# Side-chain substitutions in a minibinder for methylmalonyl-CoA epimerase

The target was methylmalonyl-CoA epimerase.

Target sequence: MTFGPITLDHIGVAAPLLDTAAPFWTLLGLVQGDHDERVEDQGVVTRFFATNDQGTRPPARIELLEPTGPDTPIGRFLERRGPGVQQVCFRVGDLDGLIRHLMENGVRMIDETPRQGAGGMRIAFVHPKSTGGVLVELASPGHGA

Starting binder sequence: SALSPPTQEKVEKSAGSMRRFIINWAAAVGMFDNPSEEEIEEGFKEFLKFMFPGVELTDAEKAELREIFLSKLREIFGLQ

Predicted starting complex, target first:
């Protein structure tokens, strides 16, 4: 049973400050994006670091997440857990089919049907009880996106 | 509804971002199974600060927004 390719889209990493966290990723050899993006409705400033994998389009990325304040989800993450991986996102060819397959096999979903995400993407979150505690996002291009 | 028109409009326009906020926040604090009353209250206070920064909300508005927050939380995590 196949649902099209499953590729890593990005790993979100919570950090108190982008500039303090960034040097490791560039030393590792990732390509830092051209600019930081402030996402006000999520309370973060983000910076992407792309892998140079020649087989994946677009390449998998690290997304550093700096909170805009302590009263934000990432600010709370830092308070409770310290810096670290906040979420993992996979791109999926057949998101609807994969969700049904996961549910049929006992996986709890936060989103049992896809929802609108950023950039014309359709998304669904997996419940962390089913992933060993990791917030997992599944994404596919929306129709016409 | 006790919500002023601007507040009502923001709730309607922000439904997706509110959902994403609640998911990320709940995951950060582990509040996706049977949250404590303290966790819910903290989450609601942070939700208000984030969604309505610097806005003076009446007690009636806060009560309605609390019910909206709780409704979203229950929907997202399948809580009673």
């Amino acid at each position: 049973m196949t649902f099209g390719p499953i590729t890593l889209d990005h790993i979100g990493v919570a950090a108190p400050l982008l500039d303090t966290a960034a040097p490791f990723w560039t030393l590792l050899g990732l390509v830092q994006g051209d600019h930081d993006e402030r996402v006000e409705d999520q309370g973060v400033v983000t910076r992407f670091f792309a892998t140079n994998d020649q087989g994946t389009r677009p390449p998998a990325r690290i997304e550093l997440l700096e909170p805009t304040g302590p009263d934000t989800p990432i600010g709370r993450f830092l308070e409770r857990r310290g810096p670290g991986v906040q979420q993992v996102c996979f791109r999926v060819g057949d998101l609807d089919g994969l969700i049904r397959h996961l549910m049929e096999n006992g996986v709890r979903m936060i989103d049992e049907t896809p929802r609108q995400g950023a950039g014309g993407m359709r998304i669904a979150f997996v419940h962390p009880k089913s992933t060993g505690g990791v917030l997992v996002e599944l994404a596919s291009p929306g129709h016409g996106a | 509804s006790a919500l002023s028109p601007p507040t009502q409009e923001k709730v309607e326009k922000s439904a997706g971002s509110m959902r994403r906020f609640i998911i990320n926040w709940a995951a950060a604090v582990g509040m996706f199974d049977n949250p404590s009353e303290e966790e819910i209250e903290e989450g609601f206070k942070e939700f208000l600060k984030f969604m309505f920064p610097g806005v003076e909300l009446t007690d009636a508005e806060k009560a309605e927004l609390r019910e909206i927050f709780l409704s979203k939380l229950r929907e997202i995590f399948g809580l009673q």

All structures and binding effects described here were predicted by computation, and none was measured.

## The first helix and its neighbours

The first candidate changed binder Arg19 to Met and Arg20 to Phe, both in the first helix. Arg19 had paired with target Asp111, hydrogen-bonded to the Ile110 backbone and lain against Arg115, while Arg20 had touched target Gln42 and Phe125 and paired with Glu137. The substitutions were predicted to diminish binding, so the starting design remained the template, the best design so far. No reliable bound structure emerged. Losing both charges near target carboxylates may have mattered, but neither substitution was tested alone.

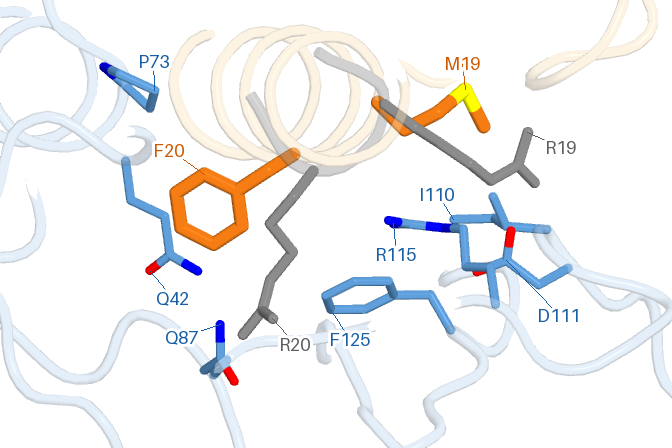
Binder Arg19 to Met and Arg20 to Phe near target Gln42, Asp111, Arg115 and Phe125, with old side chains gray, new ones orange and target residues blue. In every panel, a dashed line is a polar contact in that particular model; the text counts only contacts that most of the models share.

Next came Ser17 to Gln and, in the second helix, Glu42 to Gln. Ser17 had contacted target Asp41 and Gln42, and Glu42 had formed salt bridges with target Arg76 and Arg80. The pair was predicted to be harmless but brought no gain, and the template stood. Gln17 hydrogen-bonded to the target's Asp41 backbone, perhaps compensating for Gln42 of the binder, which only grazed Arg76.

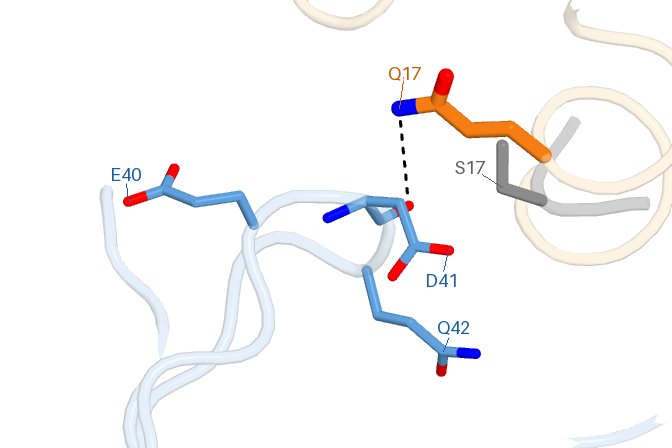
Binder Ser17 to Gln beside target Glu40, Asp41 and Gln42.

Phe50 to Asn replaced a second-helix ring that had rested against target Asp41, Gln42, Gly43 and Thr72. This candidate was predicted to bind more tightly and became the template. Asn50 hydrogen-bonded to the backbone of target Asp71. Binder Asn24 gained a hydrogen bond to target Gln87 and binder Met51 reached target Asp41, although some packing was lost elsewhere. A small amide probably suited this polar, acidic surface better than a bulky hydrophobic ring.

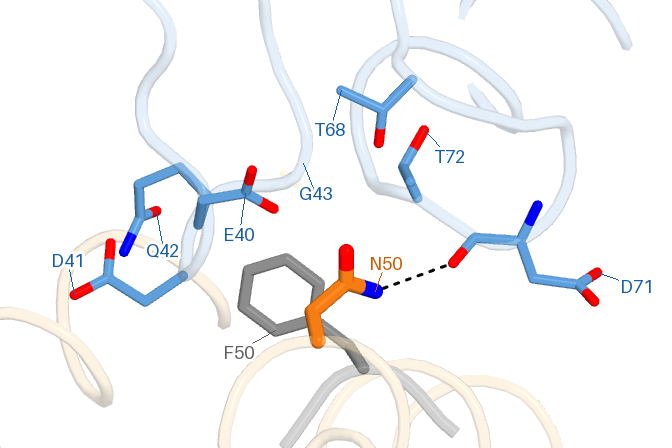
Binder Phe50 to Asn among target Asp41, Gln42, Asp71 and Thr72.

Val29 to Ser, at the end of the first helix, was combined with Met31 to Phe in the following loop. Val29 had leaned on target Arg80, whereas Met31 had no lasting partner. Predicted binding was essentially unchanged, and neither substitution was kept. Ser29 brushed target Arg76 and Arg80, and binder Trp25 gained contact with Arg76. Phe31 found no steady partner, so its ring apparently added little.

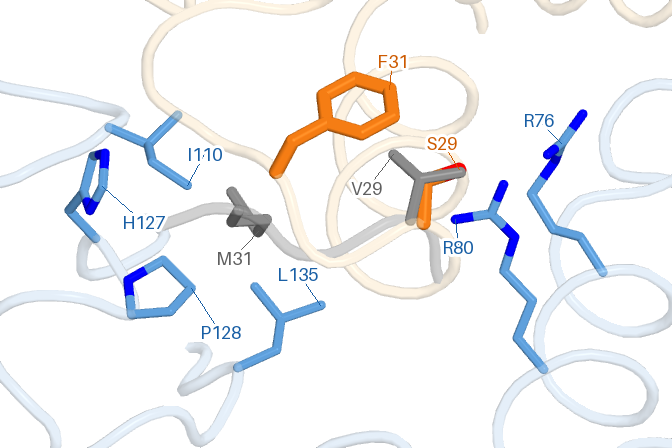
Binder Val29 to Ser and Met31 to Phe, with target Arg76, Arg80, His127 and Pro128.

Another candidate carried Arg20 to Pro and, in the third helix, Glu75 to Asp. Arg20 had contacted target Gln42 and Glu137, and Glu75 had paired with target Arg115. It was expected to be a weaker binder and was set aside. Asp75 preserved the salt bridge, but Pro20 scarcely reached Gln42. Proline, which lacks the backbone hydrogen that a helix needs, was the likelier cause.

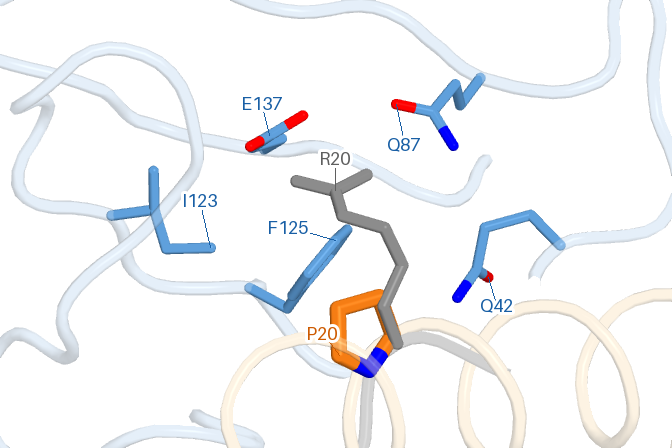
Binder Arg20 to Pro near target Gln42, Phe125 and Glu137.

Ser17 to Tyr and Arg19 to Phe put aromatic rings on the first helix. Ser17 had hydrogen-bonded to target Asp41 and Gln42, and Arg19 had engaged target Ile110, Asp111 and Arg115. The pair was predicted to diminish binding sharply and was dropped. The binder could not be placed with confidence. Tyrosine may have been too bulky for the serine's site, though its effect was not isolated.

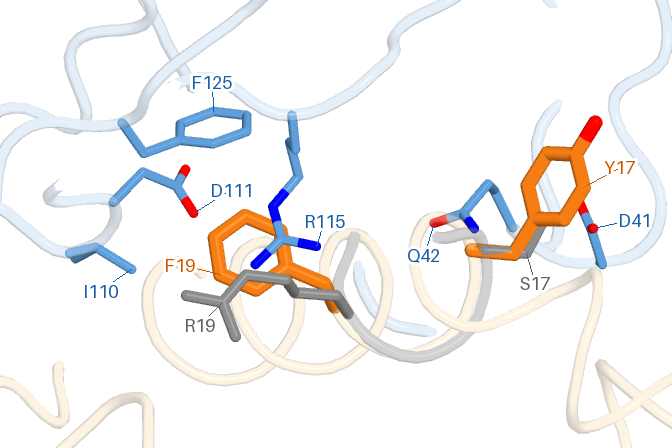
Binder Ser17 to Tyr and Arg19 to Phe, with target Asp41, Gln42, Asp111 and Arg115.

## Around the target's Pro73 helix

Trp25 to Ile altered a first-helix residue that had lain against target Pro73. This substitution alone was predicted to be very harmful, and the template kept its tryptophan. There was no dependable model of the new contacts. Aromatic faces pack well against proline rings, and the smaller, branched isoleucine probably could not supply a comparable surface.

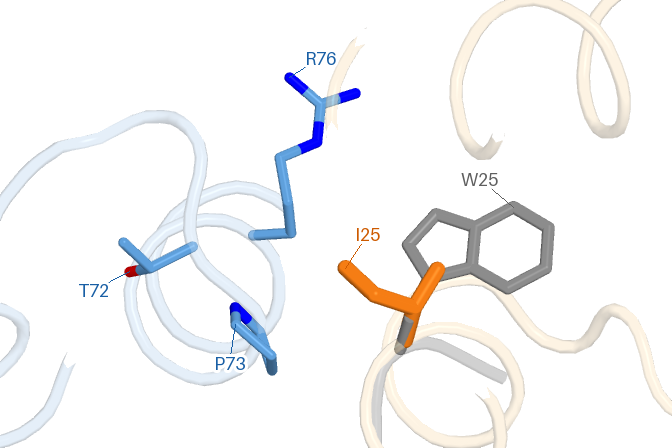
Binder Trp25 to Ile beside target Thr72, Pro73 and Arg76.

Phe21 to Ile, one helical turn away, came with Glu39 to Tyr in the second helix. Phe21 had packed against target Gln42 and Pro73, with a backbone hydrogen bond to Gln42, while Glu39 had only skimmed target Arg80. The candidate was predicted to bind far more weakly and was discarded. Its placement was uncertain, but the closer involvement of Phe21 suggested that losing the ring mattered more.

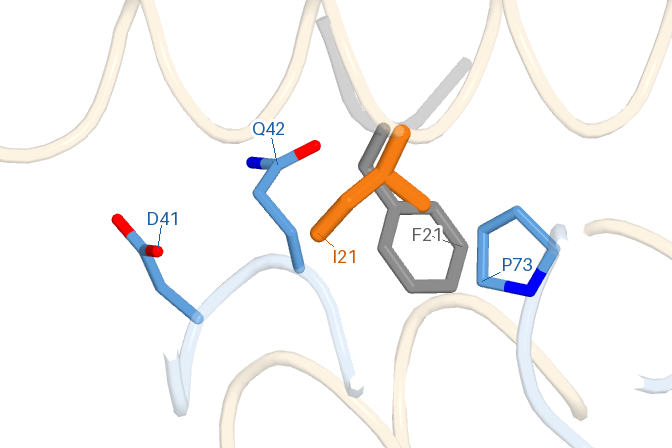
Binder Phe21 to Ile near target Asp41, Gln42 and Pro73.

Val29 to Ser was then paired with Glu39 to Lys. Both old residues had touched target Arg80, the glutamate only faintly. Together the substitutions were predicted to boost binding greatly, and both entered the template. Ser29 lightly touched target Arg76 and Arg80, Lys39 had no steady target partner, and binder Ala27 lost its backbone hydrogen bond to target Arg81. These contacts did not explain the gain. Since Ser29 had brought no benefit alongside Phe31, Lys39 or the combination may have been responsible.

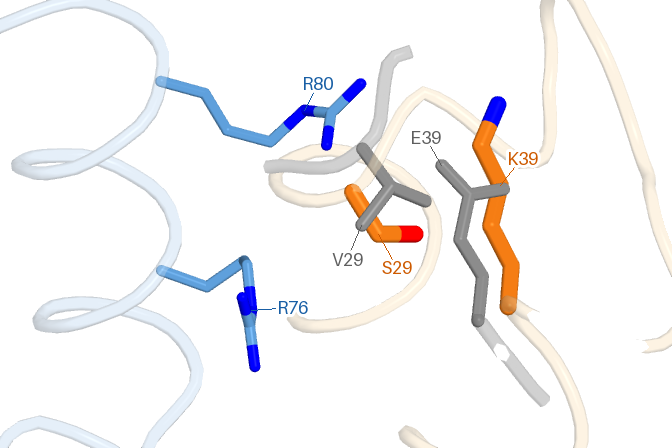
Binder Val29 to Ser and Glu39 to Lys, with target Arg76 and Arg80.

The next candidate changed binder Glu46 to Ala in the second helix and binder Phe77 to Met in the third. Glu46 had paired with target Arg76 but also pressed against the like-charged Asp71, and the phenylalanine had grazed target Arg108. Expected to be a stronger binder, this candidate became the template. Ala46 still touched Asp71, and Met77 remained marginal. Binder Trp25 gained packing against target Thr72 and Arg76, and binder Glu42 paired with that arginine. Relief of repulsion between carboxylates was a plausible reason, although Ala46 was not tested alone.

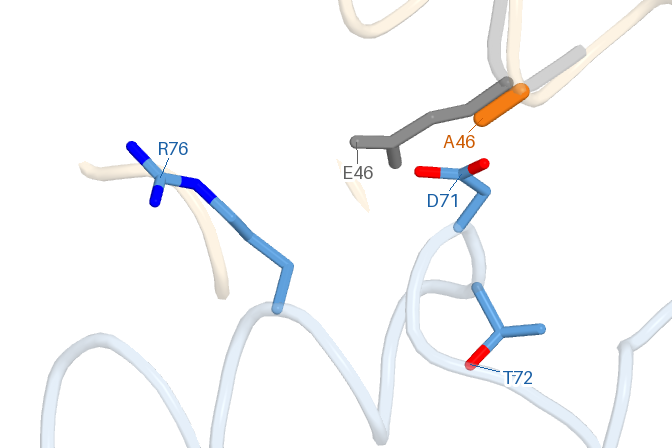
Binder Glu46 to Ala beside target Asp71, Thr72 and Arg76.

## The target's strands and adjoining loops

Arg20 to Lys kept the positive charge of a residue that had touched target Gln42 and Phe125 and paired with Glu137. The substitution was predicted to be harmless, though not helpful, and was not adopted. Lys20 made only glancing contact with Gln42. The salt bridge therefore seemed dispensable in this template, at least with a flexible, helix-compatible cation in place.

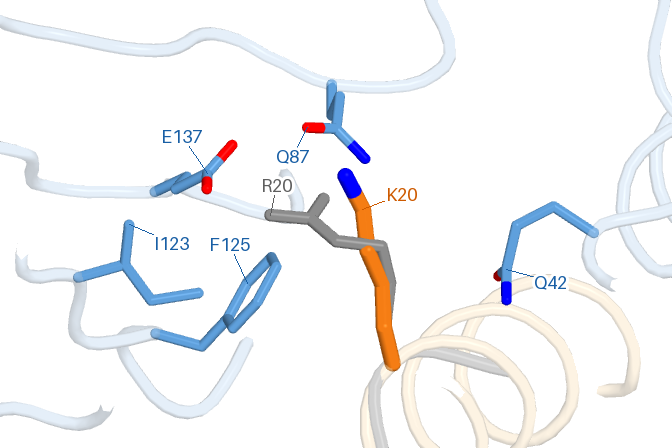
Binder Arg20 to Lys near target Gln42, Phe125 and Glu137.

Arg19 to Val was combined with Ala46 to Phe. Arg19 had engaged target Ile110, Asp111 and Arg115, and Ala46 had touched target Asp71. The candidate was predicted to bind about as tightly as the template, which stayed. Val19 retained packing against Arg115, Phe46 spread across target Asp71, Thr72 and Arg76, and binder Lys45 paired with Asp71. Binder Trp25 lost its contacts with Thr72 and Arg76, so gains and losses may have cancelled.

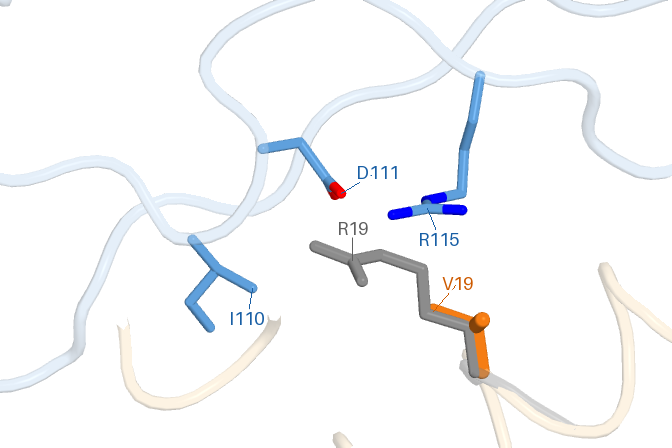
Binder Arg19 to Val beside target Ile110, Asp111 and Arg115.

Arg19 to Phe returned, now with Phe32 to Met in the binder's loop. Arg19 had the same partners as before, and Phe32 had nestled against target Ile110, His127 and Pro128. No appreciable change in binding was predicted, and the template was retained. Phe19 lay against target Arg115, while Met32 kept the old ring's partners, apparently an adequate hydrophobic replacement. This cast more suspicion on Tyr17 in the earlier pairing with Phe19, although the templates differed.

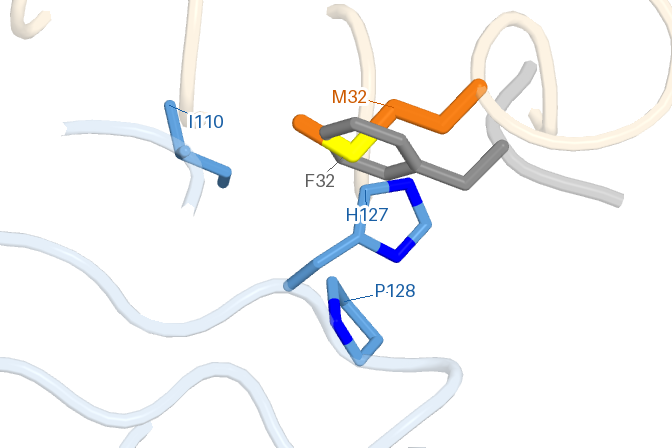
Binder Phe32 to Met among target Ile110, His127 and Pro128.

## Along the first helix and into the binder's loop

Ile23 to Thr and Ala28 to Gly trimmed the first helix's contact face. Ile23 had occupied a hydrophobic patch of target Ile110, Phe125 and Leu135, and Ala28 had touched target Pro73, Arg76 and Phe77. The pair was predicted to be neutral and was not carried forward. Thr23 held only Phe125, and Gly28 made a backbone hydrogen bond to target Arg80, which perhaps offset some of the lost packing.

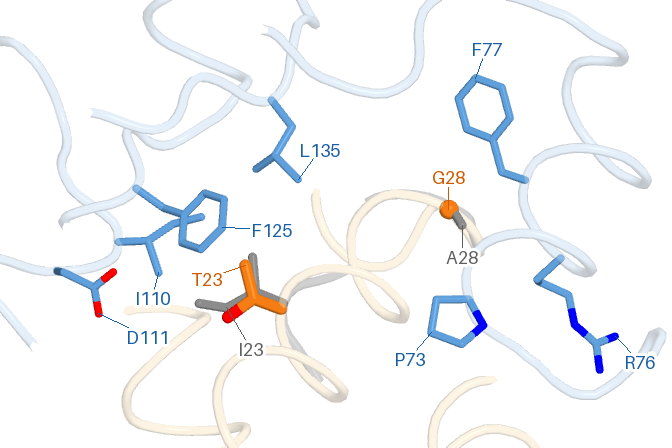
Binder Ile23 to Thr and Ala28 to Gly, with target Pro73, Phe77, Ile110, Phe125 and Leu135.

Asp33 to Gln and Leu79 to Gln both fell outside the binder's helices. Asp33 had formed a salt bridge with target Lys129, while Leu79 had no persistent target contact. Binding was expected to stay about the same, and neither was kept. Gln33 hardly reached Lys129 and Gln79 remained unengaged, suggesting that this salt bridge contributed little.

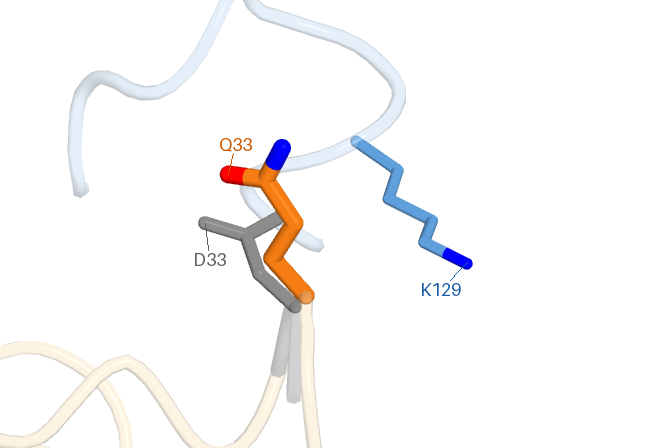
Binder Asp33 to Gln beside target Lys129.

Phe21 to Tyr came with Asn24 to Ile. Both old residues had touched target Pro73, with Phe21 also contacting target Gln42 and Asn24 hydrogen-bonding to target Gln86 and Gln87. The candidate was predicted to bind much like the template and did not replace it. Tyr21 preserved the ring's contacts, and Ile24 kept Pro73 but gave up the hydrogen bonds. Packing around the proline may have mattered more than those bonds.

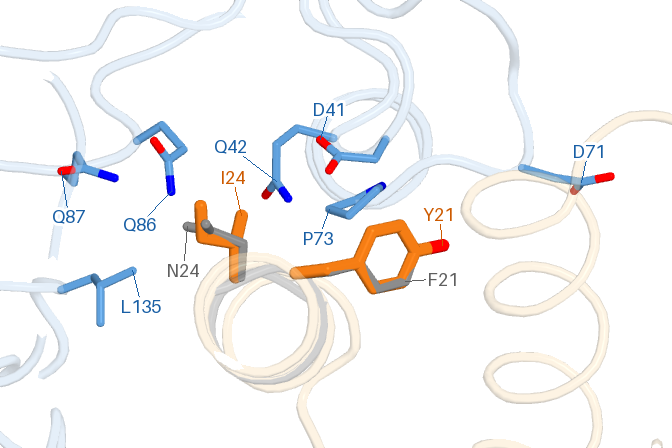
Binder Phe21 to Tyr and Asn24 to Ile, with target Gln42, Pro73, Gln86 and Gln87.

Trp25 to Phe was tried with Ala27 to Glu. Trp25 had covered target Thr72, Pro73 and Arg76, while Ala27 had lightly touched target Arg80, Arg81 and Leu135. The substitutions were predicted to be harmless but offered no advance, so the template stood. Phe25 kept the tryptophan's partners, consistent with a need for an aromatic face. Glu27 paired with target Arg81 and packed against target Phe77 and Leu135, without evident net benefit.

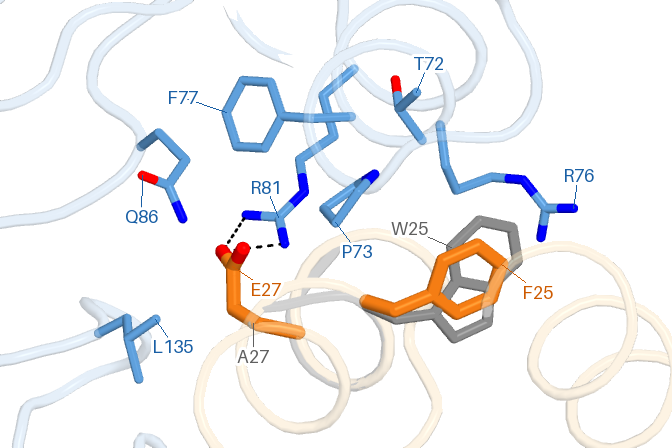
Binder Trp25 to Phe and Ala27 to Glu, with target Pro73, Arg76, Arg81 and Leu135.

Ile23 to Arg and Asp33 to Lys introduced positive charges where the binder had met target Ile110, Phe125 and Leu135 and paired with target Lys129, respectively. This candidate was expected to be a far weaker binder and was rejected. No trustworthy complex was obtained. Burying arginine in a hydrophobic patch was probably costly, and Lys33 may have repelled Lys129, but the effects could not be separated.

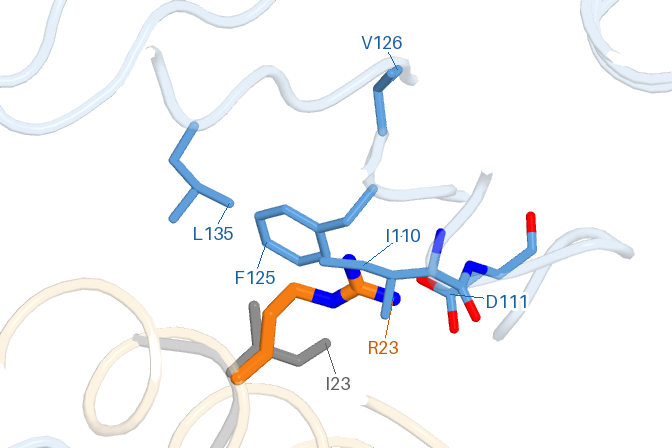
Binder Ile23 to Arg, laid onto the template's pose, near target Ile110, Phe125 and Leu135.

Ser29 to Phe was combined with Glu75 to Val. Ser29 had brushed target Arg76 and Arg80, and Glu75 had paired with target Arg115. The pair was predicted to be very harmful and was not retained. Phe29 lay against Arg80, Val75 had no stable partner, and binder Ala28 lost contact with target Pro73. The ring may have displaced the end of the helix, or valine may have unsettled the third helix. The missing salt bridge seemed an insufficient reason, since it had also vanished without predicted cost in the candidate carrying Thr23 and Gly28.

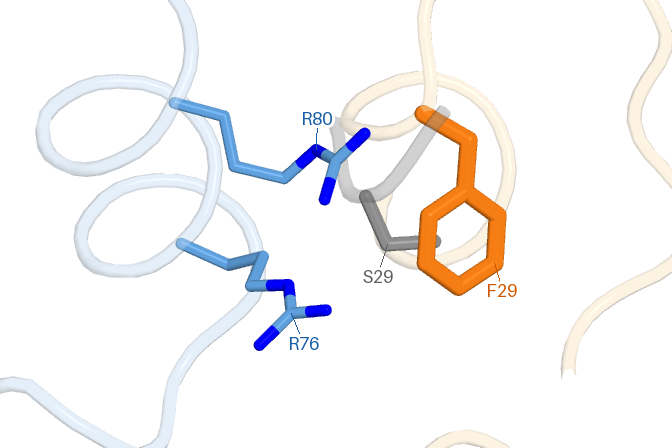
Binder Ser29 to Phe beside target Arg76 and Arg80.

## The interface as a whole

The best design was the tenth candidate, which was predicted to bind far more tightly than the starting design. It carried Val29 to Ser, Glu39 to Lys, Glu46 to Ala, Phe50 to Asn and Phe77 to Met.

Final binder sequence: SALSPPTQEKVEKSAGSMRRFIINWAAASGMFDNPSEEKIEEGFKAFLKNMFPGVELTDAEKAELREIFLSKLREIMGLQ

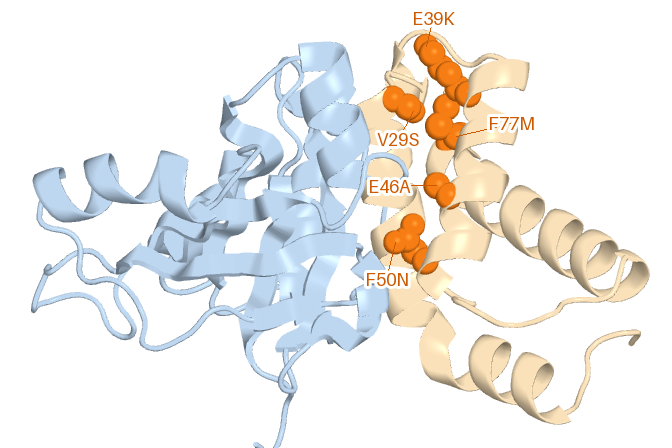
The final complex, with the target pale blue, the binder pale orange and side chains that differ from the start as orange spheres.

The predictions favored an interface carried by the binder's first helix, with aromatic rings at positions 21 and 25 against target Pro73. The evidence was clearest at 25, where isoleucine was tested alone. They also favored an uncharged residue at binder position 23, facing target Ile110, Phe125 and Leu135, and arginine or lysine at binder position 20. Near target Asp71, they preferred a small polar residue at binder position 50 and, less certainly, an uncharged one at 46. Ser29 with Lys39 gave a large predicted gain that the contacts left unexplained.

Binder positions 19, 24 and 32 accepted hydrophobic replacements, and several salt bridges could be lost at little predicted cost. The predictions argued against isoleucine at 25 and, from paired substitutions only, against isoleucine at 21, proline or phenylalanine at 20, bulky rings at 17 and 29, and positive charges at 23 and 33.